# Designing a nanobody against a DksA/TraR zinc finger protein

The target was an alphaproteobacterial protein containing a DksA/TraR C4-type zinc finger domain. The site combined several helices with neighbouring loops, one of them bearing a pair of cysteines.

Target sequence: MPSQFEQKDAPRFEALIRNELAELQRLAAGTASDRAPVELDQQSVGRLSRMDAMQGQALAQASGQRRQARKVALEMALRRLEAGEFGECLDCGEPIAIKRLDIDPAATLCIACAQRNAG

Starting nanobody: QVQLQESGGGLVQPGGSLRLSCAASGFKFSNYFLSWVRQAPGEGREWVSSINHNGKKKYYADSVKGRFTIARDNVKNTLYLLMDSLKSDDTAVYYCAKADFSGGSPFDFEYWGQGTQVTVSS

Computed backbone of the complex, before any changes:
Amino acid sequence: MPSQFEQKDAPRFEALIRNELAELQRLAAGTASDRAPVELDQQSVGRLSRMDAMQGQALAQASGQRRQARKVALEMALRRLEAGEFGECLDCGEPIAIKRLDIDPAATLCIACAQRNAG
Amino acid sequence: QVQLQESGGGLVQPGGSLRLSCAASGFKFSNYFLSWVRQAPGEGREWVSSINHNGKKKYYADSVKGRFTIARDNVKNTLYLLMDSLKSDDTAVYYCAKADFSGGSPFDFEYWGQGTQVTVSS
Repeated sequence: MPSQFEQKDAPRFEALIRNELAELQRLAAGTASDRAPVELDQQSVGRLSRMDAMQGQALAQASGQRRQARKVALEMALRRLEAGEFGECLDCGEPIAIKRLDIDPAATLCIACAQRNAG
Repeated sequence: QVQLQESGGGLVQPGGSLRLSCAASGFKFSNYFLSWVRQAPGEGREWVSSINHNGKKKYYADSVKGRFTIARDNVKNTLYLLMDSLKSDDTAVYYCAKADFSGGSPFDFEYWGQGTQVTVSS
């Protein structure tokens, strides 16, 4: 098995990317009400119940930002597939290992360049 | 400490030009893939442009291709964005970014500055 992406792999990666994009769209639709303003008129449970609701709203908002960032990354990966550029490290131009792309099809850097950019 | 400080924003008319700068310190600037991202009010963050470690590979979002130019000066540790033909849709806070790739996404930015405001209005 080759250790790098080839065009014969493109349909498989396109399906992975589109499936994750569809899931992100479902999650965004399902969490829209979680980002709505919290009703704070709590008669029987008081401040603790209100604080739990406010914490849930903050976590849903943070999750929405991460989902939007992931959506952008996957859309860029799809454009790279369409352009015949998928699987090339954006920094050095060398192939990205296919196992790395199997874990994260939005990966843009080979391991060596990613390690340099991590720290 | 990693520090990134953006400057050069301002108010311009449509069709105008700006040059943004990002002064960097606290890391070996010439090792890193670097990006510009922007955030309009009430919107999520939008990737704008990226440049590889030696400046030979440059990447642009479709919305800015042909109008924006990314550049870097590895002697001065400075990242640039030259913006021409500005439109109202370009109004945003612009950030330079160094991604932390331990999480795998190039858009999960943990190192950025305050940003610089660009406002395009007639």

Residues are numbered sequentially along each chain, and belong to the nanobody unless assigned to the target. However plausible, the structures and binding effects described here were computed, not measured.

At the start, CDR1 lay against target R116 and N117, CDR2 met the target loop at L90 and D91, and CDR3 reached target A73, M76, T108 and L109. Each step mutated the parent, meaning the best design so far.

## Step 1: N31R/A99L/F101M

N31 made a backbone hydrogen bond to target R116, A99 grazed target N117, and F101 rested on target L109 and N117. The variant was predicted to bind far worse and was discarded. No reliable binding geometry emerged, so contacts could not explain the loss.

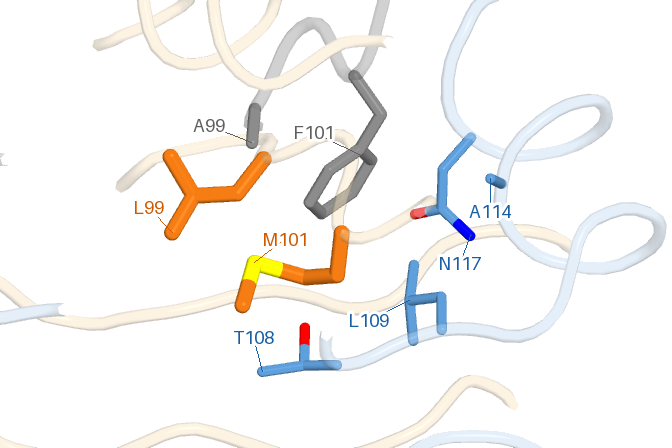
F101M and A99L overlaid on the parent's pose near target L109 and N117, with old side chains gray, new ones orange and target residues blue. The close-ups each come from a single predicted structure, whose polar contacts are dashed; the description keeps to bonds found in a majority of the models.

## Step 2: F33V/K57R/A99F

F33 lay against target L90, D91 and L109, with a backbone hydrogen bond to target N117. K57 only skimmed the target's cysteine loop, and A99 grazed target N117. This design came out ahead in the prediction and became the parent.

In a shifted pose, V33 touched target D91, R57 hydrogen-bonded to the backbone of target C92, and F99 packed against target M76 and L90. N31 lost its hold on target R116. Covering hydrophobic surface and adding a bond to the loop probably helped, although no mutation could be credited alone.

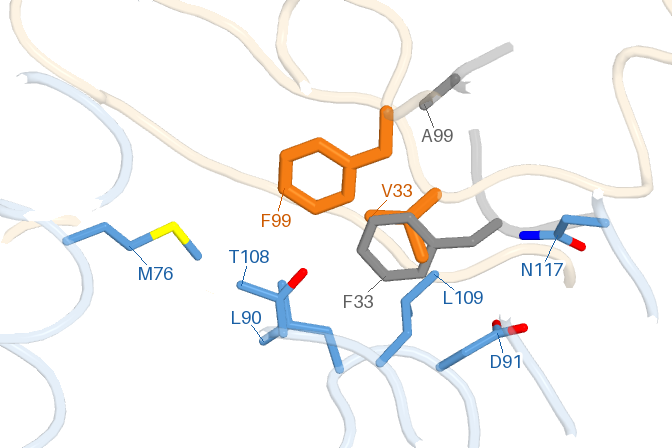
F33V and A99F beside target M76, L90, D91 and L109.

## Step 3: N31F/H53I/R57Q

N31 now only brushed target N117, whereas H53 hydrogen-bonded to target D91 and R57 to the backbone of target C92. The variant underperformed badly in silico and could not be placed reliably. Isoleucine cannot reproduce histidine's side-chain hydrogen bond, which was one plausible cause.

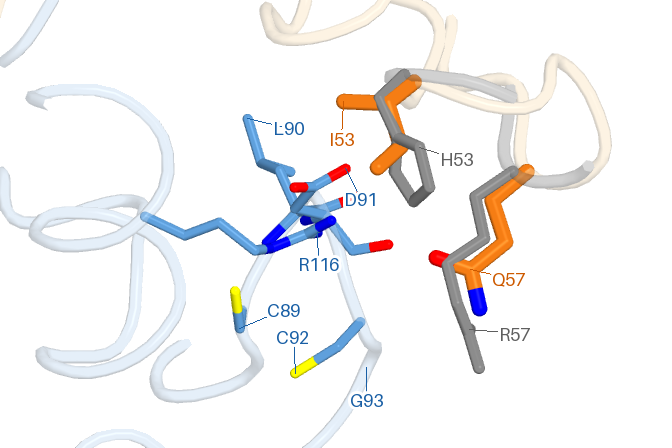
R57Q and H53I overlaid on the parent's pose near target D91, C92 and G93.

## Step 4: Y32H/V33A/F99I

Y32 bonded to the backbone of target N117, V33 touched target D91, and F99 covered target M76 and L90. The result was far inferior by the score. All three replacements made only glancing contacts, although framework V37 and W47 gained packing. The smaller side chains apparently fell short of their partners.

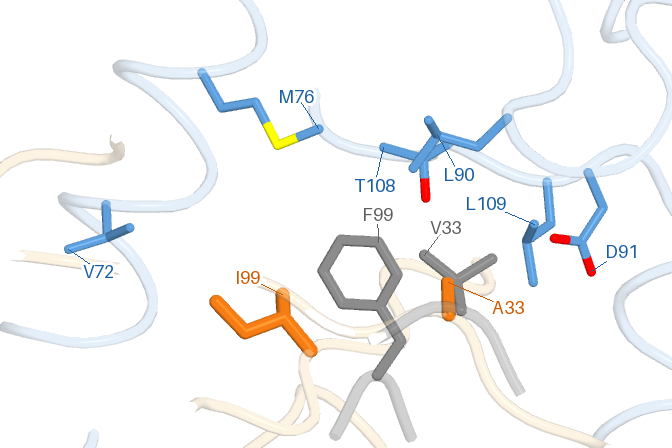
F99I and V33A beside target V72, M76, L90 and D91.

## Step 5: S50N/H53E/F109R

S50 grazed target M76, H53 bonded to target D91, and F109 leaned on target V72. By the model, this variant was much less likely to bind, and its placement was uncertain. Glutamate may have repelled the target's aspartate, while arginine would have brought charge to a hydrophobic patch.

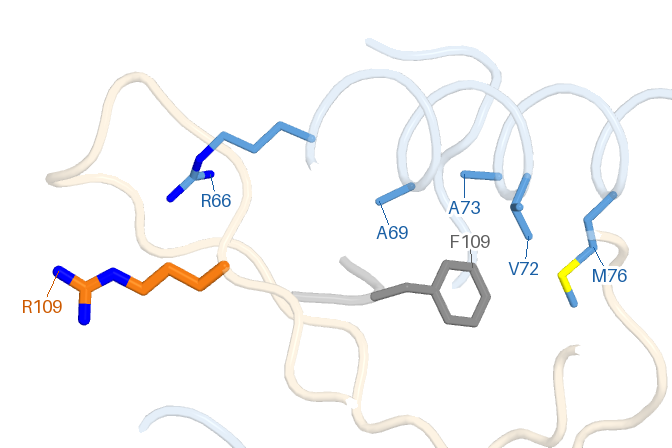
F109R overlaid on the parent's pose near target A69, V72 and A73.

## Step 6: R57Y/S105H/E110R

R57 lay along target C92 and G93, while S105 and E110 had no lasting partners. The variant finished about level in the prediction, and the parent was kept. Y57 lost the hydrogen bond but packed against target D91, C92 and G93, perhaps in compensation. H105 and R110 stayed off the interface.

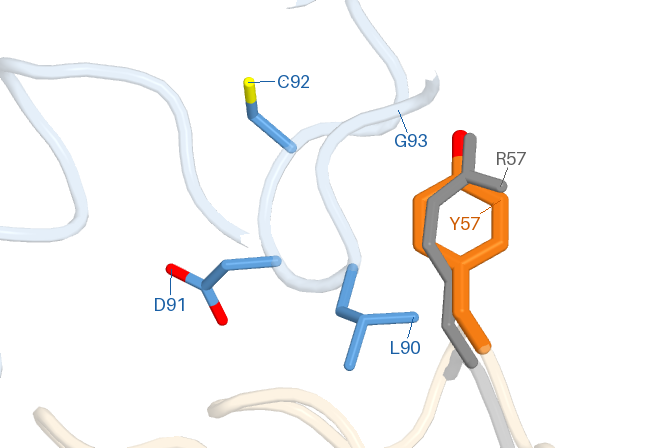
R57Y beside target D91, C92 and G93.

## Step 7: R57W/F99V/S105E

R57 held the backbone of target C92, F99 contacted target M76 and L90, and S105 was free. Predicted binding became far worse, with no dependable pose. Valine probably lacked phenylalanine's reach, and tryptophan may have been too bulky where tyrosine had fitted.

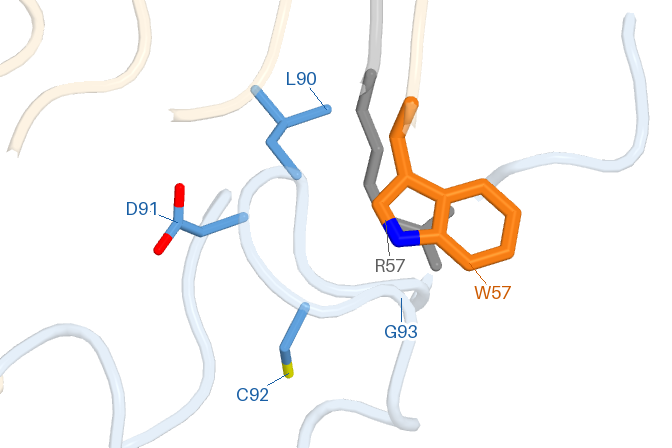
R57W with target L90, D91, C92 and G93.

## Step 8: N31Y/P106R/F109I

N31 brushed target N117, P106 had no regular partner, and F109 rested on target V72. The variant underperformed the parent in silico. Neither R106 nor I109 engaged the target, and Y31 only grazed it. The pose shifted, giving W47 new packing but separating V33 and N52 from target D91, seemingly a poor exchange.

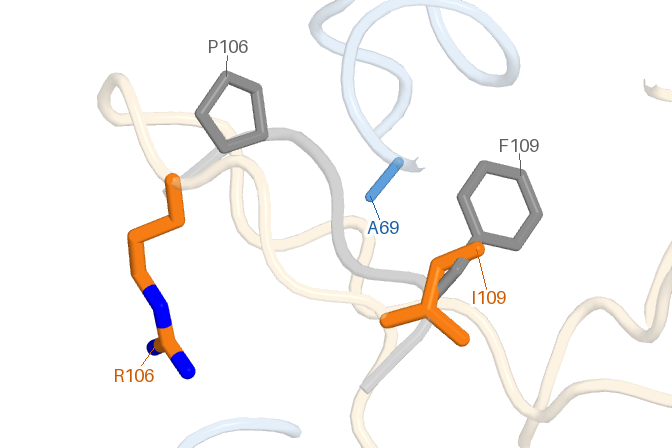
P106R and F109I near target A69, with the parent overlaid on the new pose.

## Step 9: N52D/R57Q/F101L

N52 and R57 hydrogen-bonded to the target backbone at D91 and C92, respectively, and F101 skimmed target L109. The design came out far behind in the prediction and had no trustworthy pose. Aspartate lacks asparagine's donor group and would have put negative charge beside target D91, a likely liability.

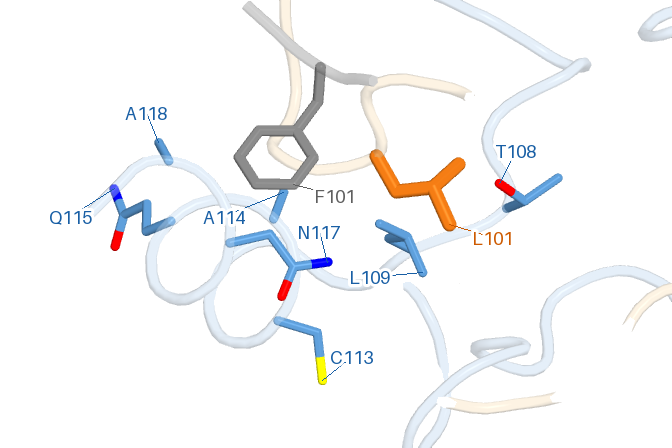
F101L overlaid on the parent's pose near target L109, A114 and N117.

## Step 10: V33F/K58A/F99I

V33 touched target D91, K58 had no stable contact, and F99 covered target M76 and L90. By the score, the variant was greatly inferior. In a shifted pose, F33 reached target L90, I99 scarcely met target V72, and R57 lost its packing on the loop. As in step 4, isoleucine, which branches close to the backbone, seemed poorly shaped for position 99.

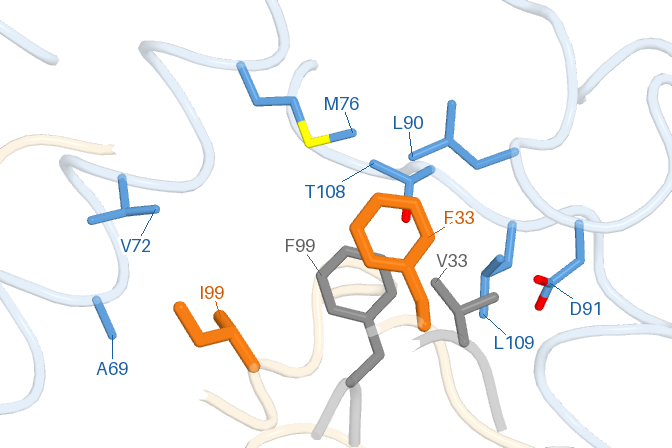
V33F and F99I beside target V72, M76, L90 and D91.

## Step 11: F99L/F101R/P106I

F99 sat on target M76 and L90, F101 lightly touched target L109, and P106 was unengaged. Predicted binding was essentially unchanged, so the parent stayed. The pose moved, with L99 against target L109, R101 against target A118, and I106 just reaching target A69. Leucine could apparently supply alternative hydrophobic packing here, although it had not sufficed in the combination of step 1.

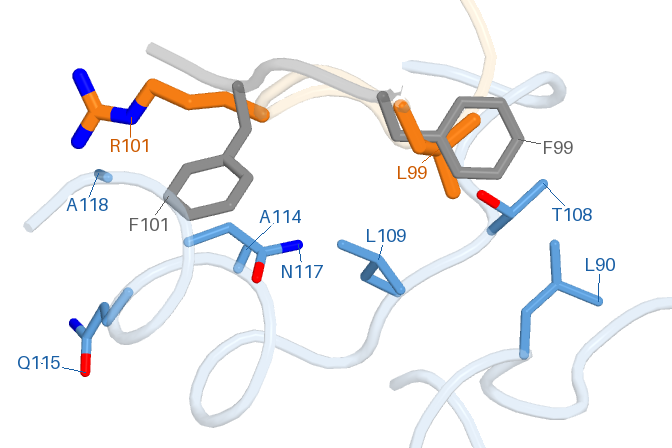
F101R and F99L beside target L90, L109 and A118.

## Step 12: R57Q/P106M/F107M

R57 bonded to the backbone of target C92, whereas neither P106 nor F107 had a persistent contact. The model rated the variant far less likely to bind and gave no convincing placement. Suspicion fell on R57Q, the only mutation at a contact, but the methionines could also have altered the shape of CDR3.

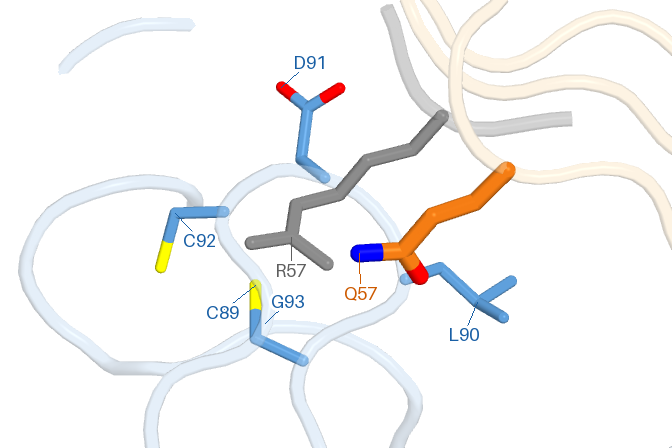
R57Q with target C89, D91, C92 and G93.

## Step 13: K28T/Y32N/L34M

Of these CDR1 residues, only Y32 engaged the target, packing against its N117 and bonding to that residue's backbone. The variant outperformed the parent in silico and replaced it.

N32 kept the packing without the hydrogen bond, T28 grazed target G119, and M34 made no lasting contact. Elsewhere, N31 regained target R116, V33 formed a backbone hydrogen bond to target N117, and V37 met target V72. The mutations together may have let CDR1 settle more closely. A smaller residue 32 was no guarantee, given the histidine variant of step 4.

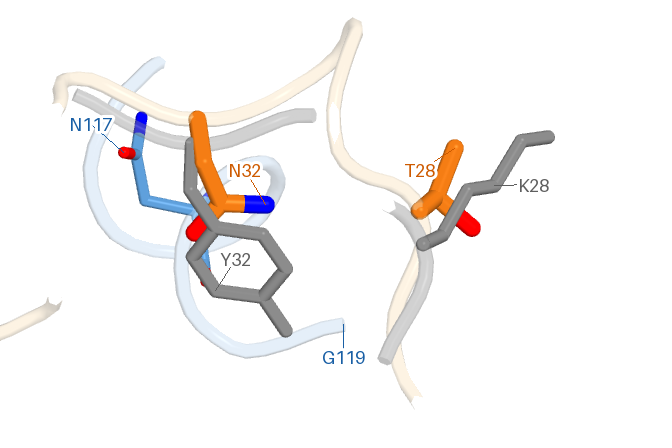
Y32N and K28T beside target N117 and G119.

## Step 14: F27I/S50K/G103S

In the new parent, F27 was off the interface, S50 grazed target M76, and G103 skimmed target R100 and D104. The variant was predicted to bind much worse, and its pose was unresolved. These faint contacts explained little, though a long, charged lysine may have fitted poorly beside target M76.

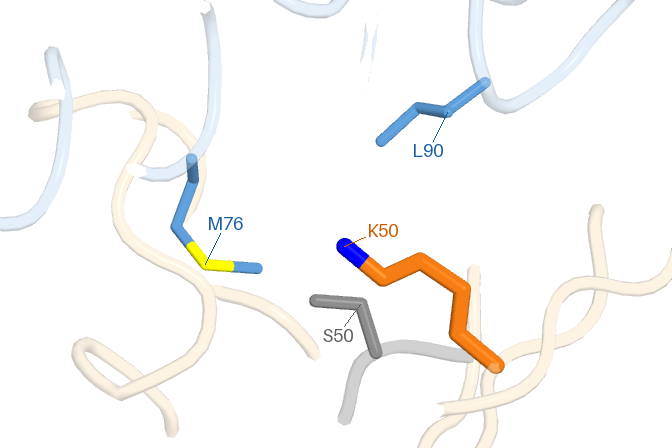
S50K with target M76 and L90.

## Step 15: S50D/R57Q/G103K

S50 lay near target M76, R57 rested on target C92, and G103 bordered target R100 and D104. This design fell far behind in the prediction. The nanobody adopted a different pose, with D50 forming a salt bridge to target R66 and Q57 bonding to the backbone of target G56. These contacts apparently could not replace the original interface.

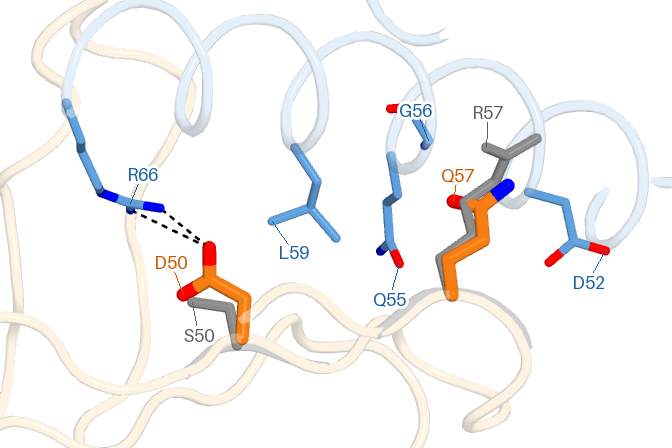
R57Q and S50D near target G56, L59 and R66, with the parent overlaid on the new pose.

## Step 16: N32Y/V33F/S102R

Two mutations restored starting residues. N32 and V33 both engaged target N117, and V33 also touched target D91. S102 hydrogen-bonded to target R100 and packed against target L109. The variant underperformed severely in silico, leaving no credible pose. Arginine at 102 would have faced the like charge of target R100, and the restored rings may have crowded CDR1.

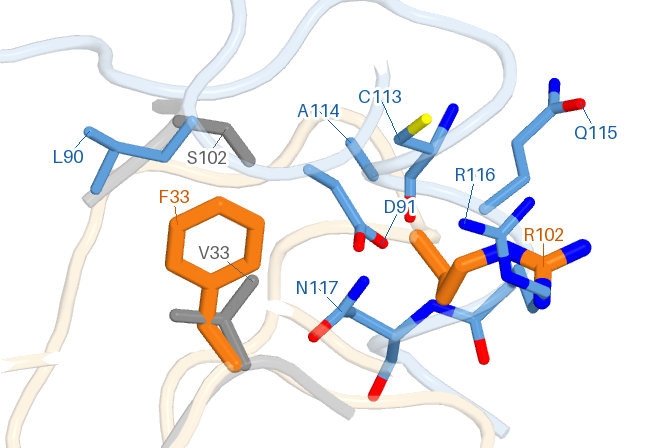
S102R and V33F overlaid on the parent's pose near target L90, D91 and N117.

## Step 17: N32D/F99Y/F101Y

N32 touched target N117, F99 now lay on target V72, and F101 contacted target A73 and T108. The variant proved far inferior by the score. Y99 hydrogen-bonded to target T108, and Y101 packed against target L109, A114 and N117. However, D32 hardly reached target N117, and N31 and V33 lost their backbone bonds to it. Loosening CDR1 probably cost more than the tyrosines gained.

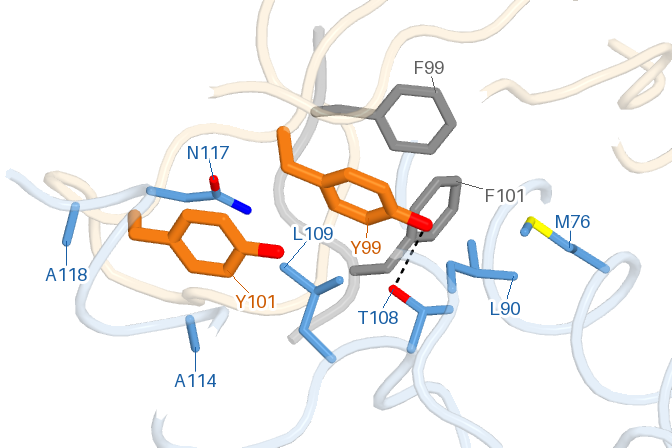
F101Y and F99Y near target T108, L109, A114 and N117, with the parent overlaid on the new pose.

## Step 18: N31V/S102N/F107E

N31 contacted target R116 and N117, S102 engaged target R100 and L109, and F107 lay against target R66. Binding was much less likely, by the model. In a shifted pose, V31 kept only the backbone bond to target N117, while N102 and E107 found no steady partners. Glutamate thus formed no salt bridge with target R66, and the combined loss of contacts probably explained the decline.

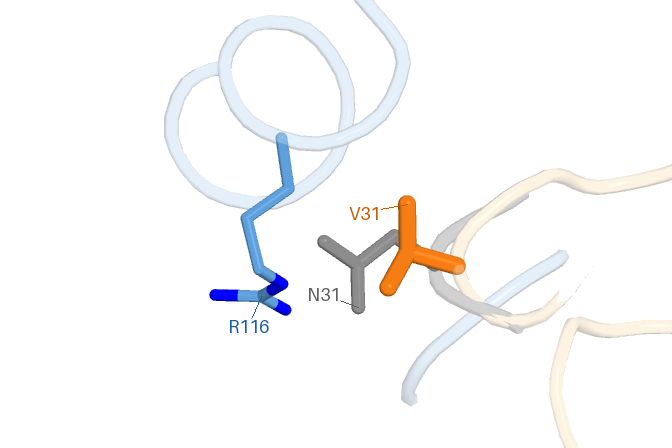
N31V beside target R116.

## The final design: K28T/Y32N/F33V/L34M/K57R/A99F

The best design came from step 13 and included the mutations of step 2. It was predicted to bind far better than the starting nanobody, although confidence in its interface was only moderate.

Final nanobody: QVQLQESGGGLVQPGGSLRLSCAASGFTFSNNVMSWVRQAPGEGREWVSSINHNGKRKYYADSVKGRFTIARDNVKNTLYLLMDSLKSDDTAVYYCAKFDFSGGSPFDFEYWGQGTQVTVSS

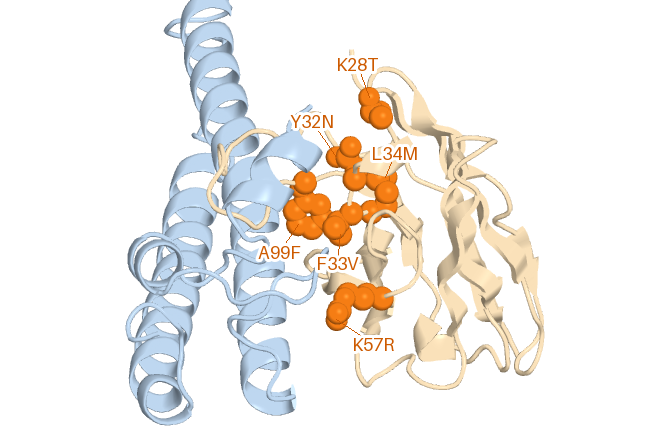
The final complex, with the target pale blue, the nanobody pale orange and side chains that differ from the start as orange spheres.

## What this target wants from a binder

The predictions favored hydrogen-bonding side chains along the target loop from L90 to C92, supplied by N52, H53 and Y59, with arginine alongside at 57. Tyrosine at 57 was tolerated in one combination. In CDR1, they favored asparagine at 31 and 32 and a compact valine at 33, an arrangement that let the backbone bond to target N117.

Against the target helix carrying A69, V72, A73 and M76, the preferred surface was hydrophobic, built from F99, F101 and framework V37, W47 and W112. A small, polar S102 served target R100, aromatic F107 met target R66, and framework D62 formed a salt bridge with target R79.

The predictions disfavored variants with acidic residues at 52 or 53, replacements for S50, glutamine or tryptophan at 57, a restored phenylalanine at 33, or isoleucine, valine or tyrosine at 99. Because mutations always came in groups, each of these preferences remained an inference.